Substitutions in a nanobody against pig macrophage migration inhibitory factor

The nanobody covered a surface of pig macrophage migration inhibitory factor made of loops and short stretches of helix. One part was an aromatic patch, met by CDR2. The other offered exposed backbone and lysine side chains to CDR3.

Target sequence: MPMFVVNTNVPRASVPDGFLSELTQQLVQAMGKPAQYIAVHVVPDQLMAFGGSSEPCALCSLHSIGKIGGAQNRSYSKLLCGLLAERLRISPDRIYINYYDMNAANVGWNGSTFA

Starting nanobody: EVQLQASGGGLVQAGGSLRLSCAASGRTSSGLPIAWFRQAPGKEREFVTAIVGKADFTSYTDSVKGRFTISRDNAKNTVYLEMNSLKPEDTAVYYCATPEDESGSGSINAEDYDYWGQGTQVTVSS

The two are predicted to dock like this:
């Protein structure tokens, strides 16, 4: 159940149409989870600094029940930083992504958990 | 370990319906993640549908959405696949599977599944 959030100081107008769909489909391929299980959220226009600079940056999180680990996370960082660089014009060295391996008991959906 | 038994296949005319069953035994639990895969002659196994978690979170490959419905009876440890508006391209051996750990739950990739039922043949005539 992948949940990907991007917080960025990039303006809303700079977020391309179809970016949410592109993120979803790339995560399907990278994580092997169907699109129905994936939530993506892009939060533009935020007051942010990275390294003391207000140049374009992003603070991201990827939560998932499994599919989180050292080699996998390096692959996700390459994929997601590449997408953010190409589509939002954010330099990869100004992107942090936090990865969270969730216990199924700690993820709620439709009035229950996945445990 | 978990044992899975798929059943309910058969021969049906195009436009017809079938209901497949996947009965689970052994180390099972409420909300056991179950996926259906199918394999047509000369092709690799492909993802069809999954049901995961106690709240029955379902997913479907695009070619079966609106025609197939996956459901569960936890009292019987059985998952059902209702197949409606069947087409000749649905002809395949249907397998149910479950992963060893939760990282494989609902995966579209067959290699993430550790326990497989024997297949049940579905043949849809034109």
């Amino acid at each position: 159940m992948p949940m990907f959030v991007v917080n960025t100081n990039v303006p809303r107008a700079s977020v391309p149409d179809g970016f949410l769909s592109e993120l979803t489909q790339q995560l399907v391929q990278a994580m092997g989870k169907p699109a129905q299980y994936i939530a993506v959220h892009v939060v533009p226009d935020q007051l942010m600094a990275f390294g003391g600079s207000s140049e374009p940056c992003a603070l991201c999180s990827l939560h998932s029940i499994g599919k989180i680990g050292g080699a996998q996370n390096r692959s996700y960082s390459k994929l997601l930083c590449g997408l953010l660089a190409e589509r939002l014009r954010i330099s990869p060295d100004r992107i942090y992504i936090n990865y969270y391996d969730m216990n199924a008991a700690n993820v709620g959906w439709n009035g229950s958990t996945f445990a | 370990e978990v044992q899975l038994q798929a059943s309910g296949g058969g021969l049906v005319q195009a436009g017809g319906s079938l209901r497949l069953s996947c009965a689970a035994s052994g180390r099972t639990s409420s909300g056991l993640p179950i996926a259906w895969f199918r394999q047509a002659p000369g092709k690799e196994r492909e993802f069809v549908t999954a049901i995961v978690g106690k709240a029955d979170f379902t997913s479907y490959t695009d070619s079966v959405k609106g025609r197939f419905t996956i459901s569960r009876d936890n009292a019987k440890n059985t998952v059902y696949l209702e197949m409606n508006s069947l087409k000749p391209e649905d002809t395949a051996v249907y397998y149910c599977a479950t992963p060893e750990d939760e990282s494989g739950s609902g995966s579209i990739n067959a290699e993430d599944y550790d326990y497989w039922g024997q297949g049940t043949q579905v043949t849809v005539s034109s």

All structures and effects described here came from computational prediction, not measurement. Residues are numbered sequentially along each chain, not by an antibody scheme. Each mutant was made from, and compared with, the best design up to that point, called the template.

G104T, in CDR3, was strongly disfavored by the calculation. The glycine had only grazed target K33, yet with threonine the nanobody could not be placed reliably. The loop may have needed a backbone shape that glycine adopts more easily than a branched residue.

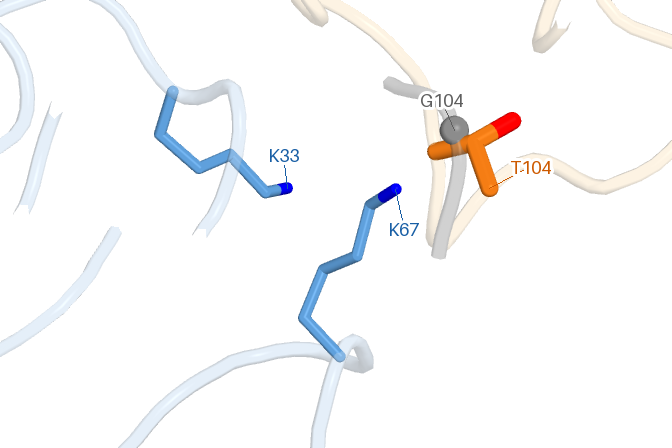
G104T beside target K33 and K67, with the old side chain in gray, the new one in orange and target residues in blue. Throughout, dashed lines are the polar contacts of just the one model drawn; the discussion ignores those that don't recur across predictions.

A55G, in CDR2, was predicted to improve binding and became the template. Alanine had rested against target W109, whereas glycine only brushed W109, N110, S112 and T113. Elsewhere, binder E102 gained contact with target A104. These contacts did not clearly explain the improvement.

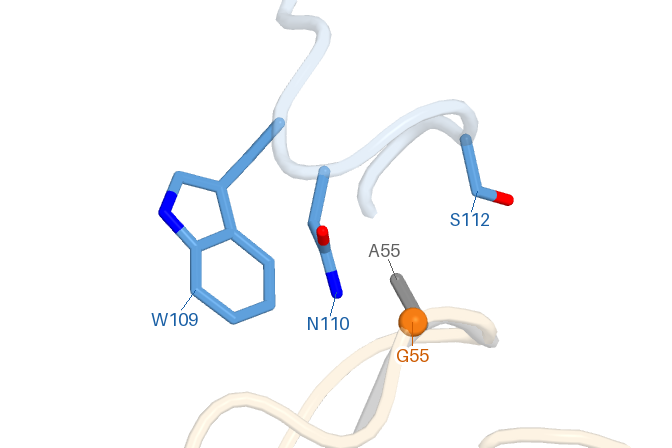
A55G with target W109, N110 and S112.

F57Y/S59N/I108Q/N109L was predicted to destabilize the complex severely. In the template, binder F57 lay against target Y37, W109 and F114, and binder S59 hydrogen-bonded to Y37. In CDR3, I108 covered target G32 and P34, while N109 skimmed G32. The mutant had no dependable binding arrangement, so no single substitution could be blamed.

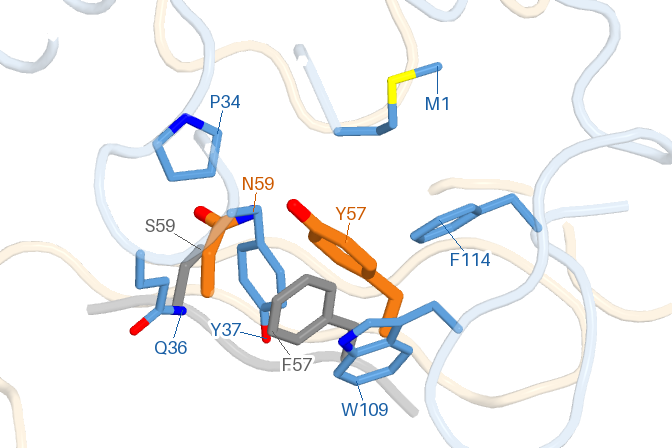
F57Y and S59N among target M1, P34, Q36, Y37, W109 and F114.

S59A was favored by the calculation and was carried forward. This CDR2 position lost its hydrogen bond to target Y37 but stayed against P34, Q36 and Y37, and the contact between binder E102 and target A104 disappeared. A hydroxyl must shed water to enter an interface, and its bond here perhaps did not repay that cost.

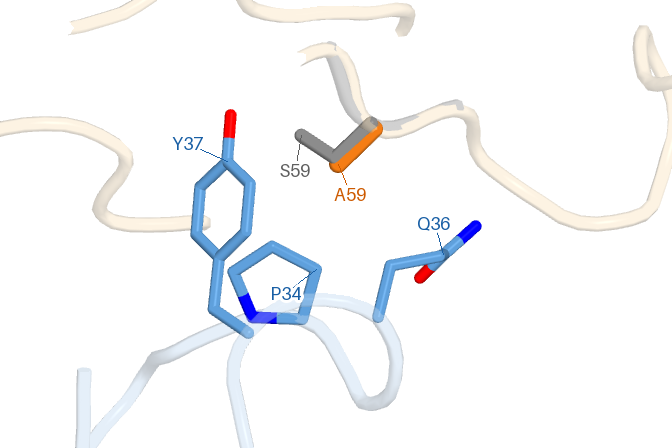
S59A with target P34, Q36 and Y37.

G55I left predicted binding about the same, and the template was retained. Isoleucine settled against target W109 and S112, which glycine had scarcely reached, and binder framework residue F47 gained contact with target P34. More contact did not by itself make a better design.

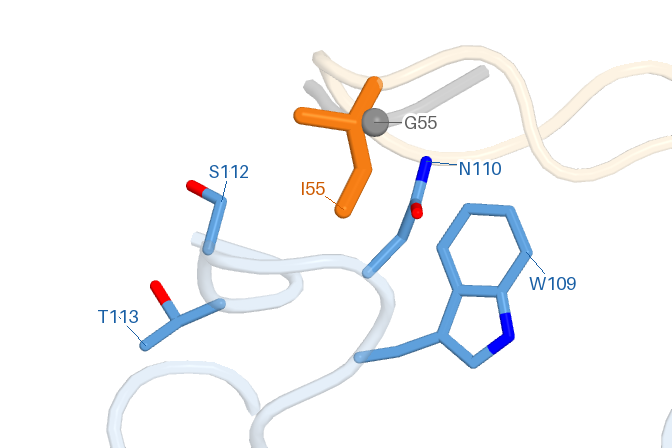
G55I near target W109, N110, S112 and T113.

F57W/I108L/N109Y/D112S was predicted to impair binding greatly. No reliable placement emerged. The substitutions enlarged the ring facing the aromatic patch, altered the residues beside target G32, and removed the carboxylate that had formed a salt bridge with target K67. Any of these might have contributed.

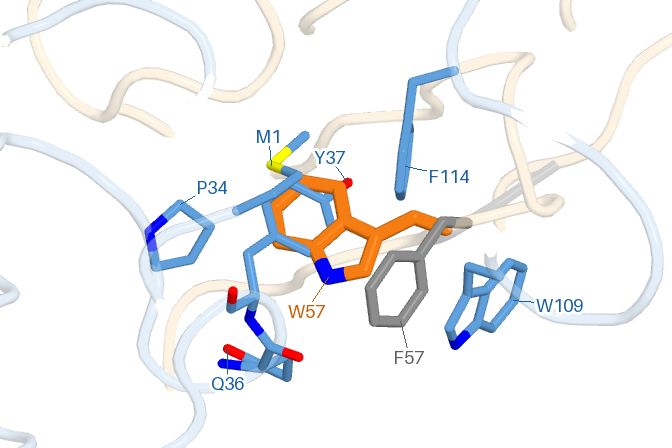
F57W, laid onto the earlier design's pose, with target M1, P34, Q36, Y37, W109 and F114.

With G55Y, the calculation showed no real preference, so glycine stayed. Tyrosine leaned on target N110 and S112, and binder F57 picked up target M1. As with isoleucine, extra bulk was accepted without reward, suggesting that this position had room to spare.

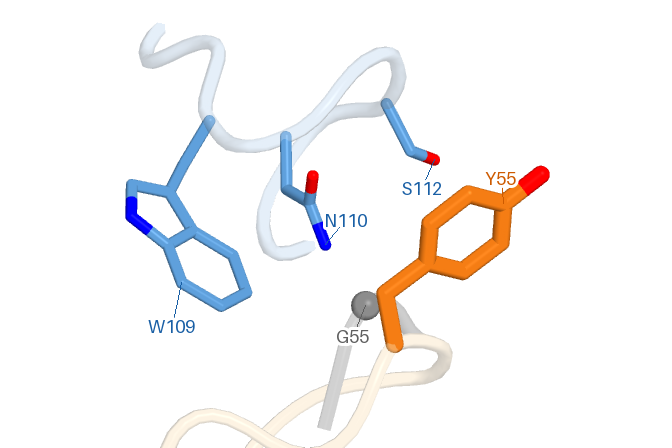
G55Y near target W109, N110 and S112.

V52I/K54R/G55A/N109R was predicted to stabilize the complex and became the new template. In CDR2, I52 kept valine's contacts with target M1, Y37 and F114, R54 added a hydrogen bond to the backbone of target A115, and the restored A55 again met target W109. In CDR3, where asparagine had hardly touched target G32, R109 lay against it and hydrogen-bonded to the backbone of target Q29 and A30.

Arginine's long reach and hydrogen-bond donors suit exposed backbone carbonyls, which may have outweighed placing R109 near the positive charge of target K67. Still, the gain belonged to the set, and it did not show that restoring alanine helped.

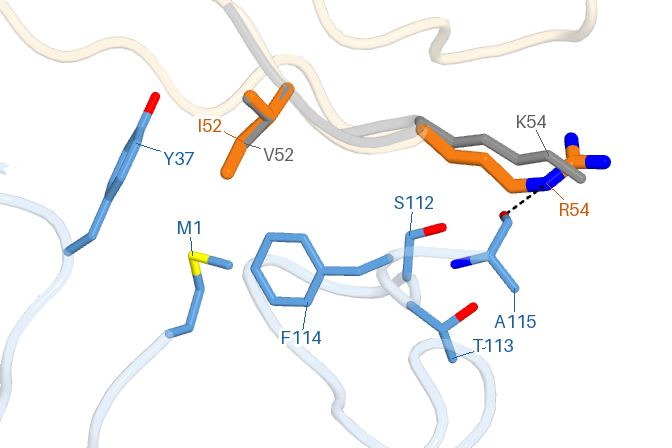
V52I and K54R with target M1, Y37, S112, T113, F114 and A115.

F57N was heavily disfavored by the calculation. Asparagine still touched target Y37, W109 and F114, but the hydrogen bond from this position's backbone to Y37 was gone, and binder I52 lost target M1. A small polar amide was probably a poor replacement for a phenyl ring among aromatic neighbors.

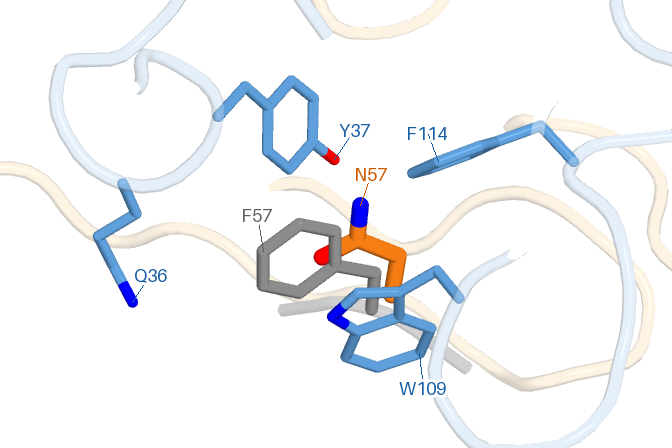
F57N with target Q36, Y37, W109 and F114.

For I52Q/D56I/F57M/S103A, the prediction was greatly impaired binding. Binder Q52 kept target F114 but lost M1 and Y37. Binder M57 retained its aromatic neighbors without the backbone hydrogen bond, and binder A103 kept its backbone bond to target K33 but lost G66. Binder position 56 remained marginal to target W109, while A55 gained target F114. Poorer coverage of the aromatic patch was a plausible cause, though not an isolated one.

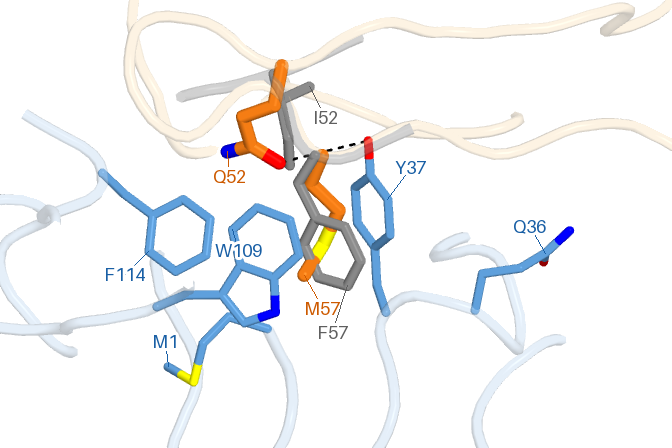
F57M and I52Q with target M1, Q36, Y37, W109 and F114.

S107R, in CDR3, was predicted to destabilize the complex markedly. Serine's hydrogen bond to the backbone of target G32 gave way to a positive side chain against target K33 and K67. Binder S103 lost its hold on target K33 and G66, and binder I52 lost target M1. Charge repulsion, bulk and the missing bond were all possible causes.

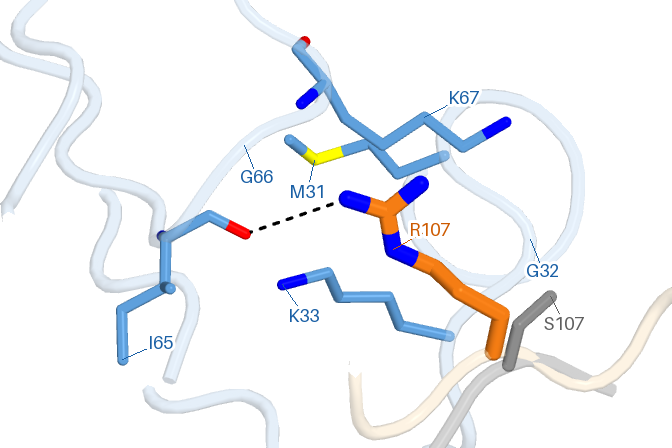
S107R with target M31, G32, K33, I65, G66 and K67.

S107D was also strongly disfavored by the calculation. Aspartate formed salt bridges with target K33 and K67 but likewise gave up the bond to G32. Binder E102 gained a hydrogen bond to the backbone of target A104, and binder R109 traded its bond to target Q29 for one to M31. Since both charges fared badly, serine's small size and its bond to G32 probably mattered more than charge pairing.

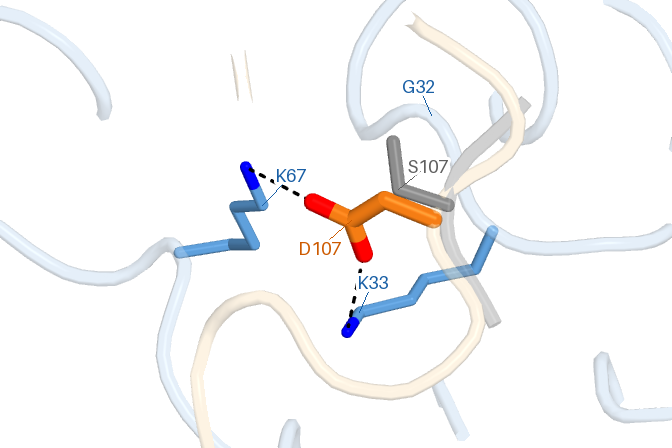
S107D with target G32, K33 and K67.

I52Y/S105K/R109S/D112Y was predicted to impair binding severely, and the mutant could not be positioned with confidence. It put a large ring at a site facing target M1, Y37 and F114, and a lysine where the binder backbone had bonded to target K33. It also removed the side chains that had reached target Q29, A30 and K67. Their separate effects were unknown.

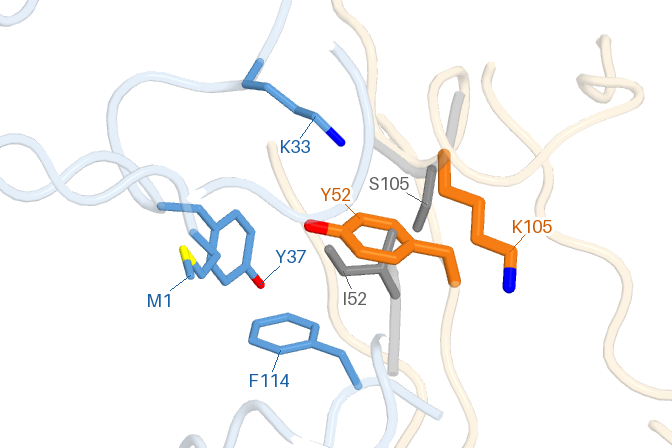
I52Y and S105K with target M1, K33, Y37 and F114.

G53N/R54G/T58Y/G104R was sharply disfavored by the calculation, with no trustworthy model of the complex. Binder R54 had bonded to target A115, while G53, T58 and G104 had made only glancing contacts, with target F114, Q36 and Y37, and K33, respectively. Losing the arginine or distorting the loops could have been responsible.

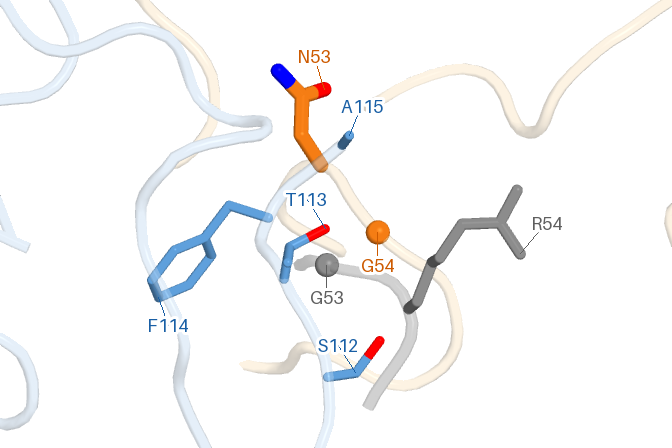
R54G and G53N with target S112, T113, F114 and A115.

I51L, in CDR2, was predicted to destabilize the complex greatly. Isoleucine had only brushed target Y37, and leucine made no consistent contact. Nearby, binder R54 lost its hydrogen bond to target A115, A55 left target W109, and F57 lost its backbone bond to target Y37. New bonds from binder T58 to target Y37 and binder E102 to target A104 did not compensate. I51 therefore seemed to support the shape of the loop.

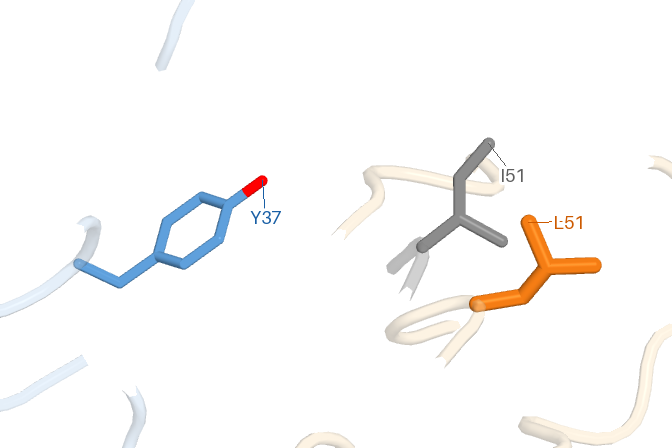
I51L beside target Y37.

The best design overall was the template produced by V52I/K54R/G55A/N109R. Because position 55 had returned to alanine, it differed from the start by V52I/K54R/S59A/N109R. The calculation favored it strongly over the starting nanobody, and its interface was modelled with confidence.

Final nanobody: EVQLQASGGGLVQAGGSLRLSCAASGRTSSGLPIAWFRQAPGKEREFVTAIIGRADFTAYTDSVKGRFTISRDNAKNTVYLEMNSLKPEDTAVYYCATPEDESGSGSIRAEDYDYWGQGTQVTVSS

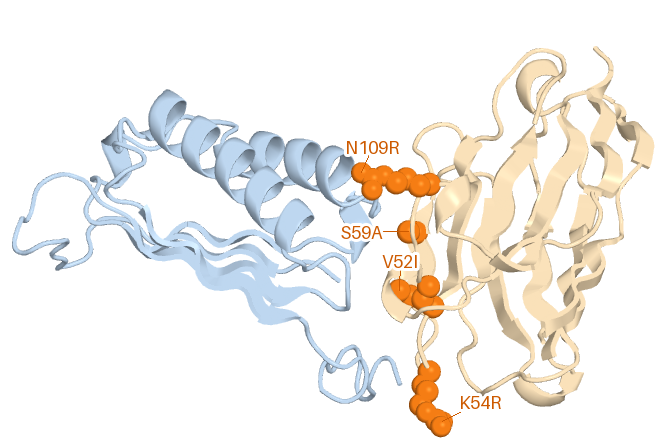
The final complex, with the target in pale blue, the binder in pale orange and side chains that differ from the start as orange spheres.

Against the target's aromatic patch, the predictions favored a nonpolar CDR2 face: phenylalanine at 57, valine or isoleucine at 52, and alanine rather than serine at 59, with isoleucine kept at 51. Binder position 55 tolerated varied sizes, although glycine did better than alanine when compared alone. Along target G32 and K33, the favored CDR3 retained G104, S107, I108 and the backbone bonds of S103 and S105, with D112 paired to target K67. Arginines at binder positions 54 and 109, both reaching target backbone, were favored as part of a set. The predictions argued against a small polar residue at 57, either charge at 107, and even modest substitutions at binder I51 or G104, despite how little those residues touched the target.